Side chains at a nanobody interface with a stress-response A/B barrel protein

A phenylalanine on a helix, among polar and charged neighbours, marks the site considered here. The target is a stress-response A/B barrel domain-containing protein from Alphaproteobacteria, and the binder is a nanobody. Every structure and every effect on binding comes from a computer model's assessment of the interface, not from measurement.

Target sequence: MFRHMAILKFKDDADPAAIDAYMAAFPGFANGMPTINKWYIGRNEGAGGESHVKRHGLRGNYDVGLVLEFYTPDDYLKYAESKEHQAFFERYCAPIFAERVVVQFHPGETEFHPD

Starting nanobody: QVQLQESGGGLVQAGGSLRLSCAASGSGLFGKDLGWYRQAPGKEREFVAGINMFYSTGYADSVKGRFTISRDNAKNTVYLQMNSLKPEDTAVYYCAVDASGRSPDGLLRESDIDYWGQGTQVTVSS

Modelled complex:
């Protein structure tokens, strides 16, 4: 299935309450979108101690990781242009995010070799 | 495809104001970064103002505090409010779209622009 993977960075002055509202509202929004098969969202935690996190750039770069699974690229386009997506974006995303980076791909097949 | 049409240019006396509009047709503006560039006679085209998909704005130093960019995604339109106009603001103003939506601060790079308008002349008399 087609994957839309995004990493997003908060505005320097983003209101923590607005960030919480976005994270709380996202599951209901995503579950209401017929084009989205699966979704994953989370705050960037960065694993390890301060030295390890800094050395590998695991935090302080971007703030939210998001993966959306669509059946087809056309379903992504329907989602992207939908009024529901635009309304959610204007209410919850635009006030808190400064930037995003996106990759889109079909994941490779996983070979399973039973012993 | 995005097609862009500027309007609102004209002749104005120094100290005056103009509001430029740029209407998009074809694909919408949602998810894209938008901006204005200008080119005076004998000069290179230069960045004026930009607004990214998250409404963050960036301005050239020469216009900061005088010009305001805004967008209305529902109307597929980007605006440039130009106040306290000076003769050195005289130029052809171009609407610009970066379809990638990757500008972090609204400071668009010319090499990233996918679509340009035809331009509208702004002339500021002393």

Numbering runs sequentially along each chain, without an antibody scheme. Each trial alters the working design, the best one so far, and is compared with it.

What does p.Phe30Gln do in the nanobody's CDR1 loop, where Phe30 rests against the target's helical His85, Gln86 and Phe89? Predicted affinity falls sharply, and Phe30 stays. The variant cannot be placed reliably on the target, probably because a flexible amide is a poor stand-in for a broad ring against this helix.

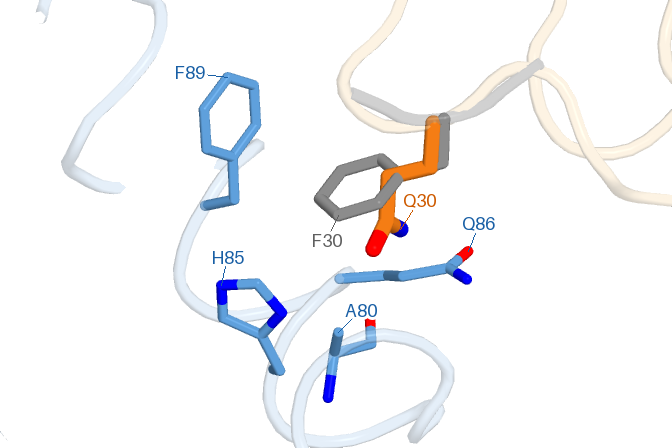
The p.Phe30Gln variant is laid onto the earlier pose near His85, Gln86 and Phe89, with the old side chain gray, the new one orange and target residues blue. The close-ups each come from a single predicted structure, whose polar contacts are dashed; the text counts only contacts that most of the models share.

Next door, Gly31 only grazes the target's Arg100, so how does p.Gly31Leu fare? It is predicted to improve binding and enters the working design. Leucine lies against the target's His85 and Phe89, plausibly covering ring surfaces that glycine cannot reach.

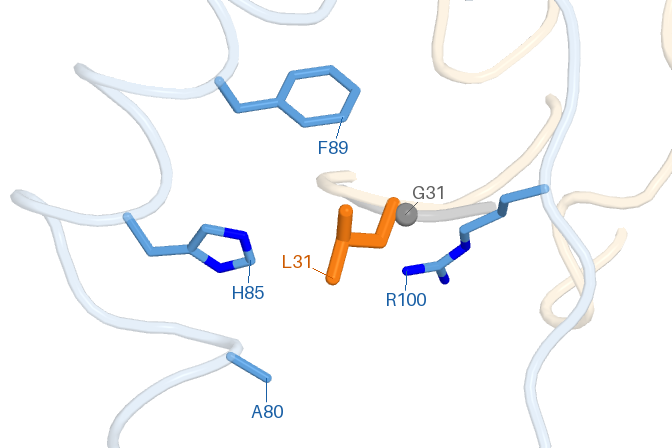
The p.Gly31Leu substitution is shown with target His85, Phe89 and Arg100.

What follows from p.Leu31Val, which shortens the side chain touching those target rings? The change is predicted to be strongly deleterious and is dropped. No dependable binding arrangement emerges. Valine fares worse than lost reach alone would suggest, so its branching close to the backbone may also disturb the loop.

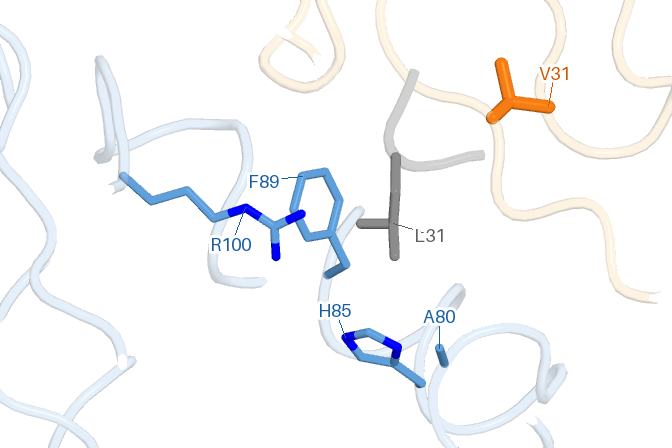
The p.Leu31Val variant is overlaid on the earlier pose beside target His85 and Phe89.

In CDR2, Phe54 sits among the target's Phe89, Phe97, Ala98, Glu99 and Arg100, with a backbone hydrogen bond to Lys11. What is the effect of p.Phe54Tyr? It is predicted to be neutral, so Phe54 remains. Tyrosine keeps most contacts, gaining the target's Cys93 and losing Arg100. The shared ring seems to do the work.

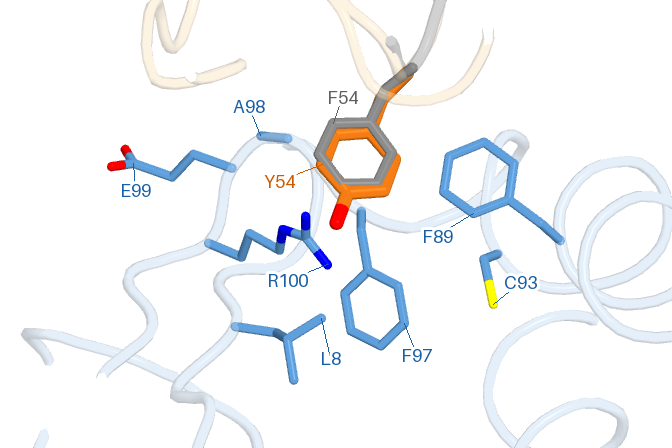
The p.Phe54Tyr substitution is shown among target Phe89, Cys93, Phe97 and Arg100.

Tyr55, also in CDR2, leans on the target's Glu90 and Ala94 and hydrogen-bonds to Glu90. How does p.Tyr55Leu compare? Predicted affinity falls, and Tyr55 is kept. Leucine, which cannot offer that bond, makes no lasting contact. Elsewhere the binder's Ser27 bonds to Glu81 and Leu31 trades Phe89 for Ala80, while framework Asn73 loses its bond to Glu90. Tyrosine may therefore help position the whole nanobody.

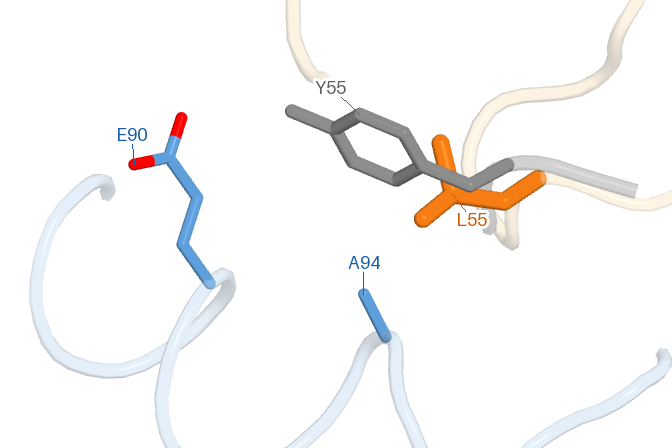
The p.Tyr55Leu substitution is shown with target Glu90 and Ala94.

What happens with p.Asn52Thr, at a CDR2 residue that now just brushes the target's Ala98? Predicted affinity rises, and Thr52 is carried forward. Threonine has no persistent contact with the target, so contacts do not explain the gain; an effect on loop shape is one possibility.

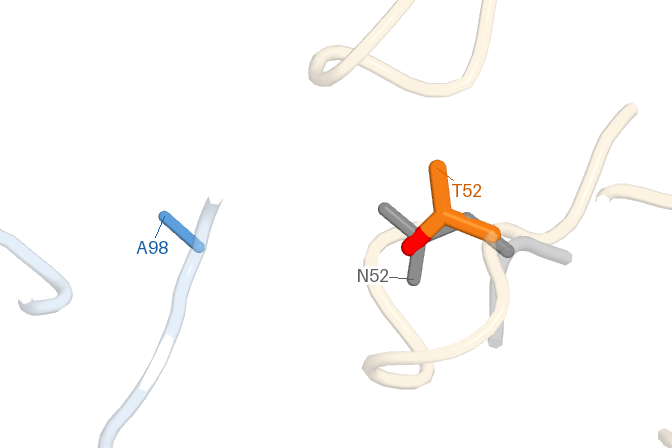
The p.Asn52Thr substitution is shown near target Ala98.

How does p.Phe54Gln affect the position bordered by the target's Phe89, Phe97 and the strand from Ala98 to Arg100? It is predicted to impair binding severely and is discarded. The modelled complex becomes uncertain. Since tyrosine is tolerated, the likely problem is the missing ring and the nonpolar surface it supplies.

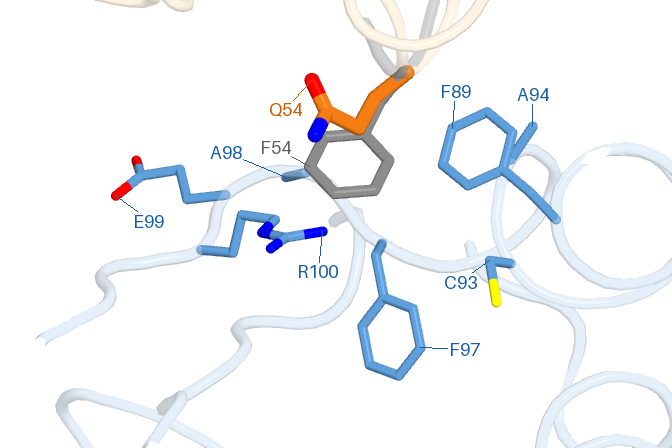
The p.Phe54Gln substitution is shown with target Phe89, Phe97 and Ala98.

What if p.Leu31Glu puts a charge where leucine meets the target's His85 and Phe89? Predicted affinity drops, so Leu31 stays. Glutamate forms a salt bridge with the target's Arg100 but gives up both rings. An ion pair that must compete with water apparently does not repay the lost nonpolar contact.

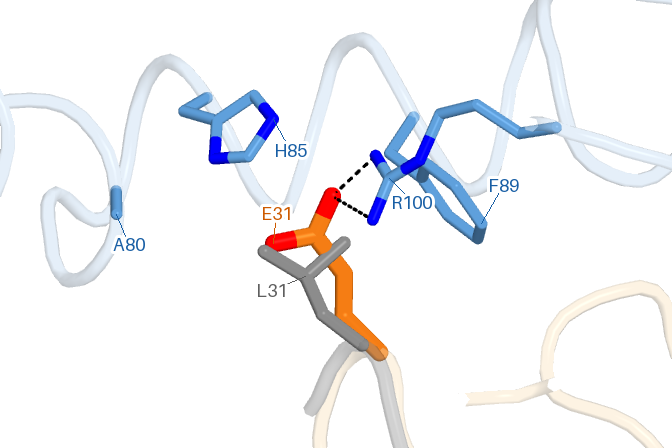
The p.Leu31Glu substitution is shown with target His85, Phe89 and Arg100.

With Thr52 in place, what does p.Leu31Gly do by removing the side chain that meets the target's His85 and Phe89? The reversal is predicted to be deleterious and is not adopted. Glycine holds no regular contact, which supports the view that leucine's own packing provides its advantage.

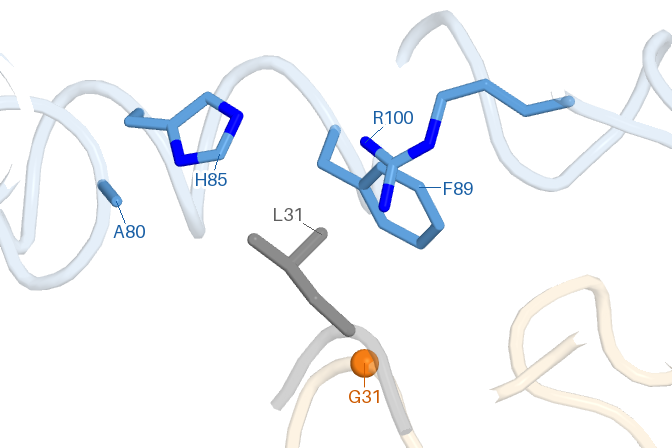
The p.Leu31Gly substitution is shown beside target His85 and Phe89.

What results from p.Phe54Glu, given that Phe54 touches the target's Arg100 and Glu99 as well as Phe89 and Phe97? Predicted affinity falls steeply, and Phe54 is retained. No trustworthy placement is found. Charge near Glu99 may hurt, but uncharged glutamine also does badly, so losing the ring is the simpler explanation.

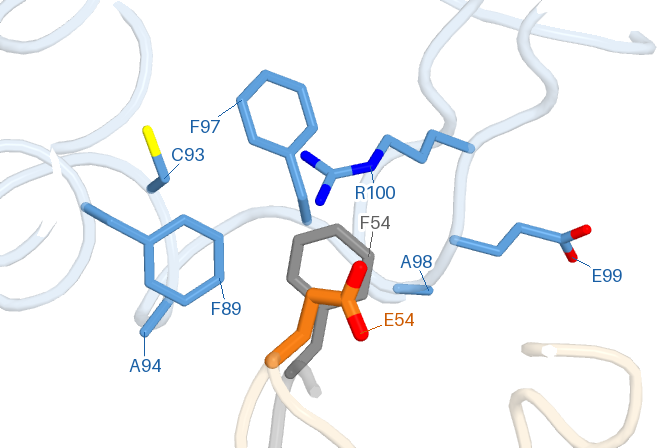
The p.Phe54Glu substitution is shown among target Phe89, Phe97, Glu99 and Arg100.

How does p.Phe30Tyr fare, adding a hydroxyl to the ring against the target's His85, Gln86 and Phe89? It is predicted to be beneficial and joins the working design. Tyrosine preserves that packing and adds hydrogen bonds to the target's His85 and the backbone of Ala80. The hydroxyl seems to find partners without displacing the ring.

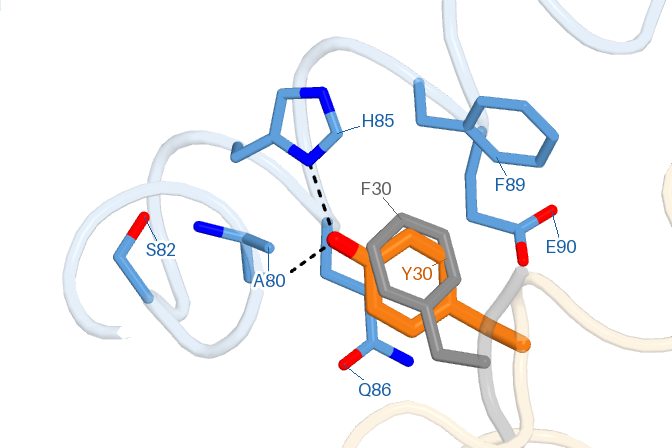
The p.Phe30Tyr substitution is shown with target Ala80, His85, Gln86 and Phe89.

Tyr30 now combines helix packing with bonds to the target's Ala80 and His85, so what does p.Tyr30Gln do? It is predicted to impair binding, and Tyr30 stays. Glutamine still touches Gln86 and Phe89 and bonds to Glu90 and the Gln86 backbone, but leaves Ala80 and His85. Its new bonds seemingly cannot replace an aromatic face.

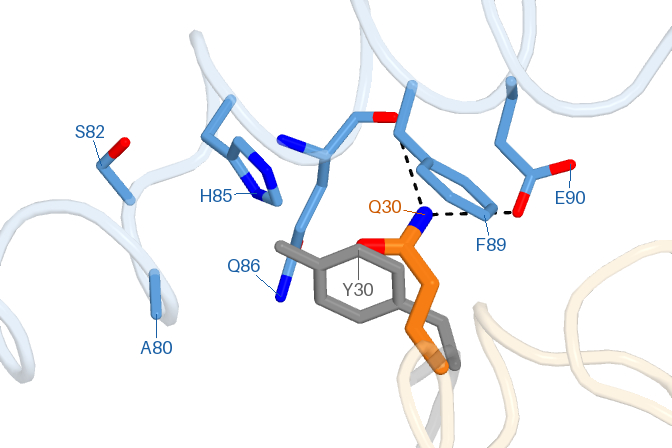
The p.Tyr30Gln substitution is shown with target His85, Gln86, Phe89 and Glu90.

And p.Tyr30Asn, at the same residue spanning the target's Ala80, His85, Gln86 and Phe89? Predicted affinity falls much further, and the variant is set aside. Its position on the target is unresolved. Asparagine lacks the ring and is probably too short for the compensating contacts glutamine makes in this background.

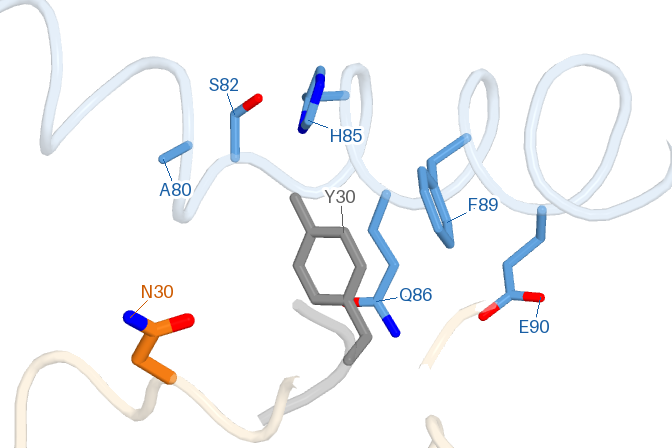
The p.Tyr30Asn variant is superimposed on the earlier pose near target His85, Gln86 and Phe89.

What comes of p.Gly28Leu/p.Leu29Phe/p.Ser56Leu/p.Pro104Ser? Gly28 and Leu29 in CDR1 and Ser56 in CDR2 have no stable target contacts, while Pro104 in CDR3 touches the target's Glu99. Together the substitutions are predicted to improve binding, and all are kept. Leu28 meets the target's Ala80 and Glu81, and Leu56 meets Lys11 and Ala98. Phe29 makes no consistent contact, and Ser104 still touches Glu99. The leucines may help by widening the interface, but no single substitution can be credited.

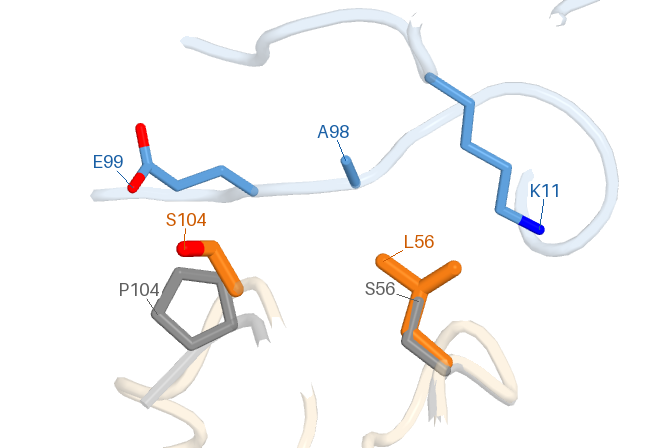
The p.Pro104Ser and p.Ser56Leu substitutions are shown with target Lys11, Ala98 and Glu99.

What does p.Phe54Trp do, enlarging the ring set between the target's Phe89, Phe97 and the adjoining strand? Predicted affinity is essentially unchanged, and Phe54 remains. Tryptophan keeps the existing contacts, adds the target's Cys93 and Ala94, and hydrogen-bonds to the Ala98 backbone. Phenylalanine apparently supplies what is needed already, and extra contacts need not bring a gain.

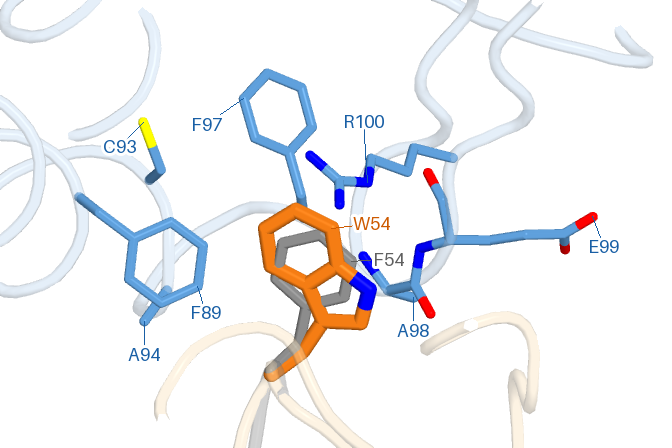
The p.Phe54Trp substitution is shown among target Phe89, Cys93, Ala94, Phe97 and Ala98.

How does p.Leu28Ala/p.Tyr30Phe/p.Leu56Ser/p.Ser100Asn compare? Leu28 contacts the target's Ala80 and Glu81, Tyr30 packs along the helix and bonds to Ala80 and His85, Leu56 contacts Lys11 and Ala98, and Ser100 in CDR3 skims Arg100. The set is predicted to be deleterious and is dropped. Ala28 and Ser56 make only glancing contact, Phe30 packs without the hydrogen bonds, and Asn100 stays marginal. The binder's Leu31 also shifts from Phe89 to His85, and Tyr55 loses its packing against Glu90. The tyrosine reversal probably contributes, given its earlier benefit, but the individual shares are unknown.

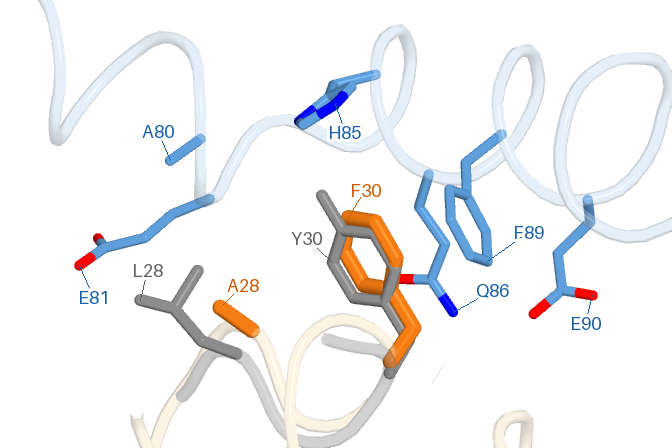
The p.Tyr30Phe and p.Leu28Ala substitutions are shown with target Ala80, Glu81, His85 and Phe89.

Met53 in CDR2 lies against the target's Phe89 and Arg100, so what is the effect of p.Met53Asp? Predicted affinity falls heavily, and Met53 stays. Aspartate still touches Phe89 and forms a salt bridge with Arg100. The binder's Leu31 gains His85 and Phe54 gains Cys93, but Ser27 loses Glu81 and Leu28 loses Ala80. Stripping water from a charge beside Phe89 may cost more than the ion pair returns.

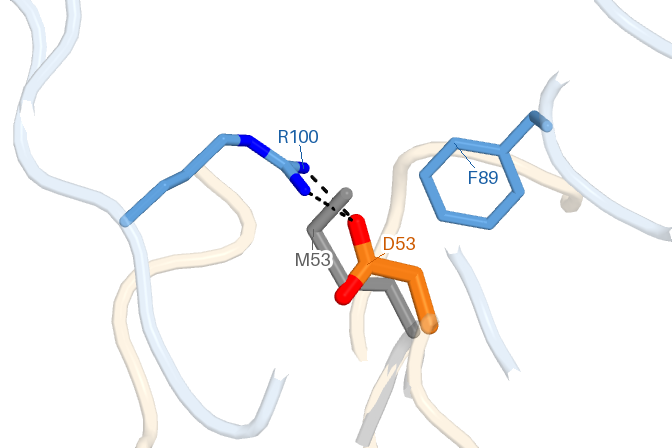
The p.Met53Asp substitution is shown with target Phe89 and Arg100.

The best design overall carries p.Gly28Leu/p.Leu29Phe/p.Phe30Tyr/p.Gly31Leu/p.Asn52Thr/p.Ser56Leu/p.Pro104Ser. It is predicted to bind far better than the starting nanobody, with a confidently modelled interface.

Final nanobody: QVQLQESGGGLVQAGGSLRLSCAASGSLFYLKDLGWYRQAPGKEREFVAGITMFYLTGYADSVKGRFTISRDNAKNTVYLQMNSLKPEDTAVYYCAVDASGRSSDGLLRESDIDYWGQGTQVTVSS

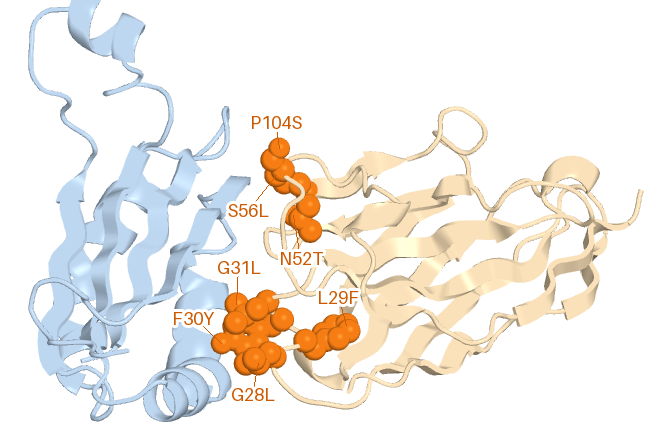
The whole final complex is shown with the target pale blue, the binder pale orange and side chains that differ from the start as orange spheres.

For this target, the predictions favor surrounding its Phe89 with aromatic and nonpolar side chains from CDR1 and CDR2. On the binder, position 30 calls for a ring, preferably tyrosine, which also bonds to the target's His85 and Ala80. Position 54 needs a ring too, with phenylalanine, tyrosine and tryptophan about equal. Leucine suits position 31, methionine position 53, and tyrosine position 55, where it bonds to the target's Glu90. Threonine is preferred to asparagine at 52 for reasons the contacts leave open. Leucines at 28 and 56 extend the interface, though they are supported only as part of a group.

The predictions argue against amides at 30, glutamine or glutamate at 54, valine or glycine at 31, and leucine at 55. They also disfavor trading nonpolar packing at 31 or 53 for an acidic side chain, even when it forms a salt bridge with the target's Arg100.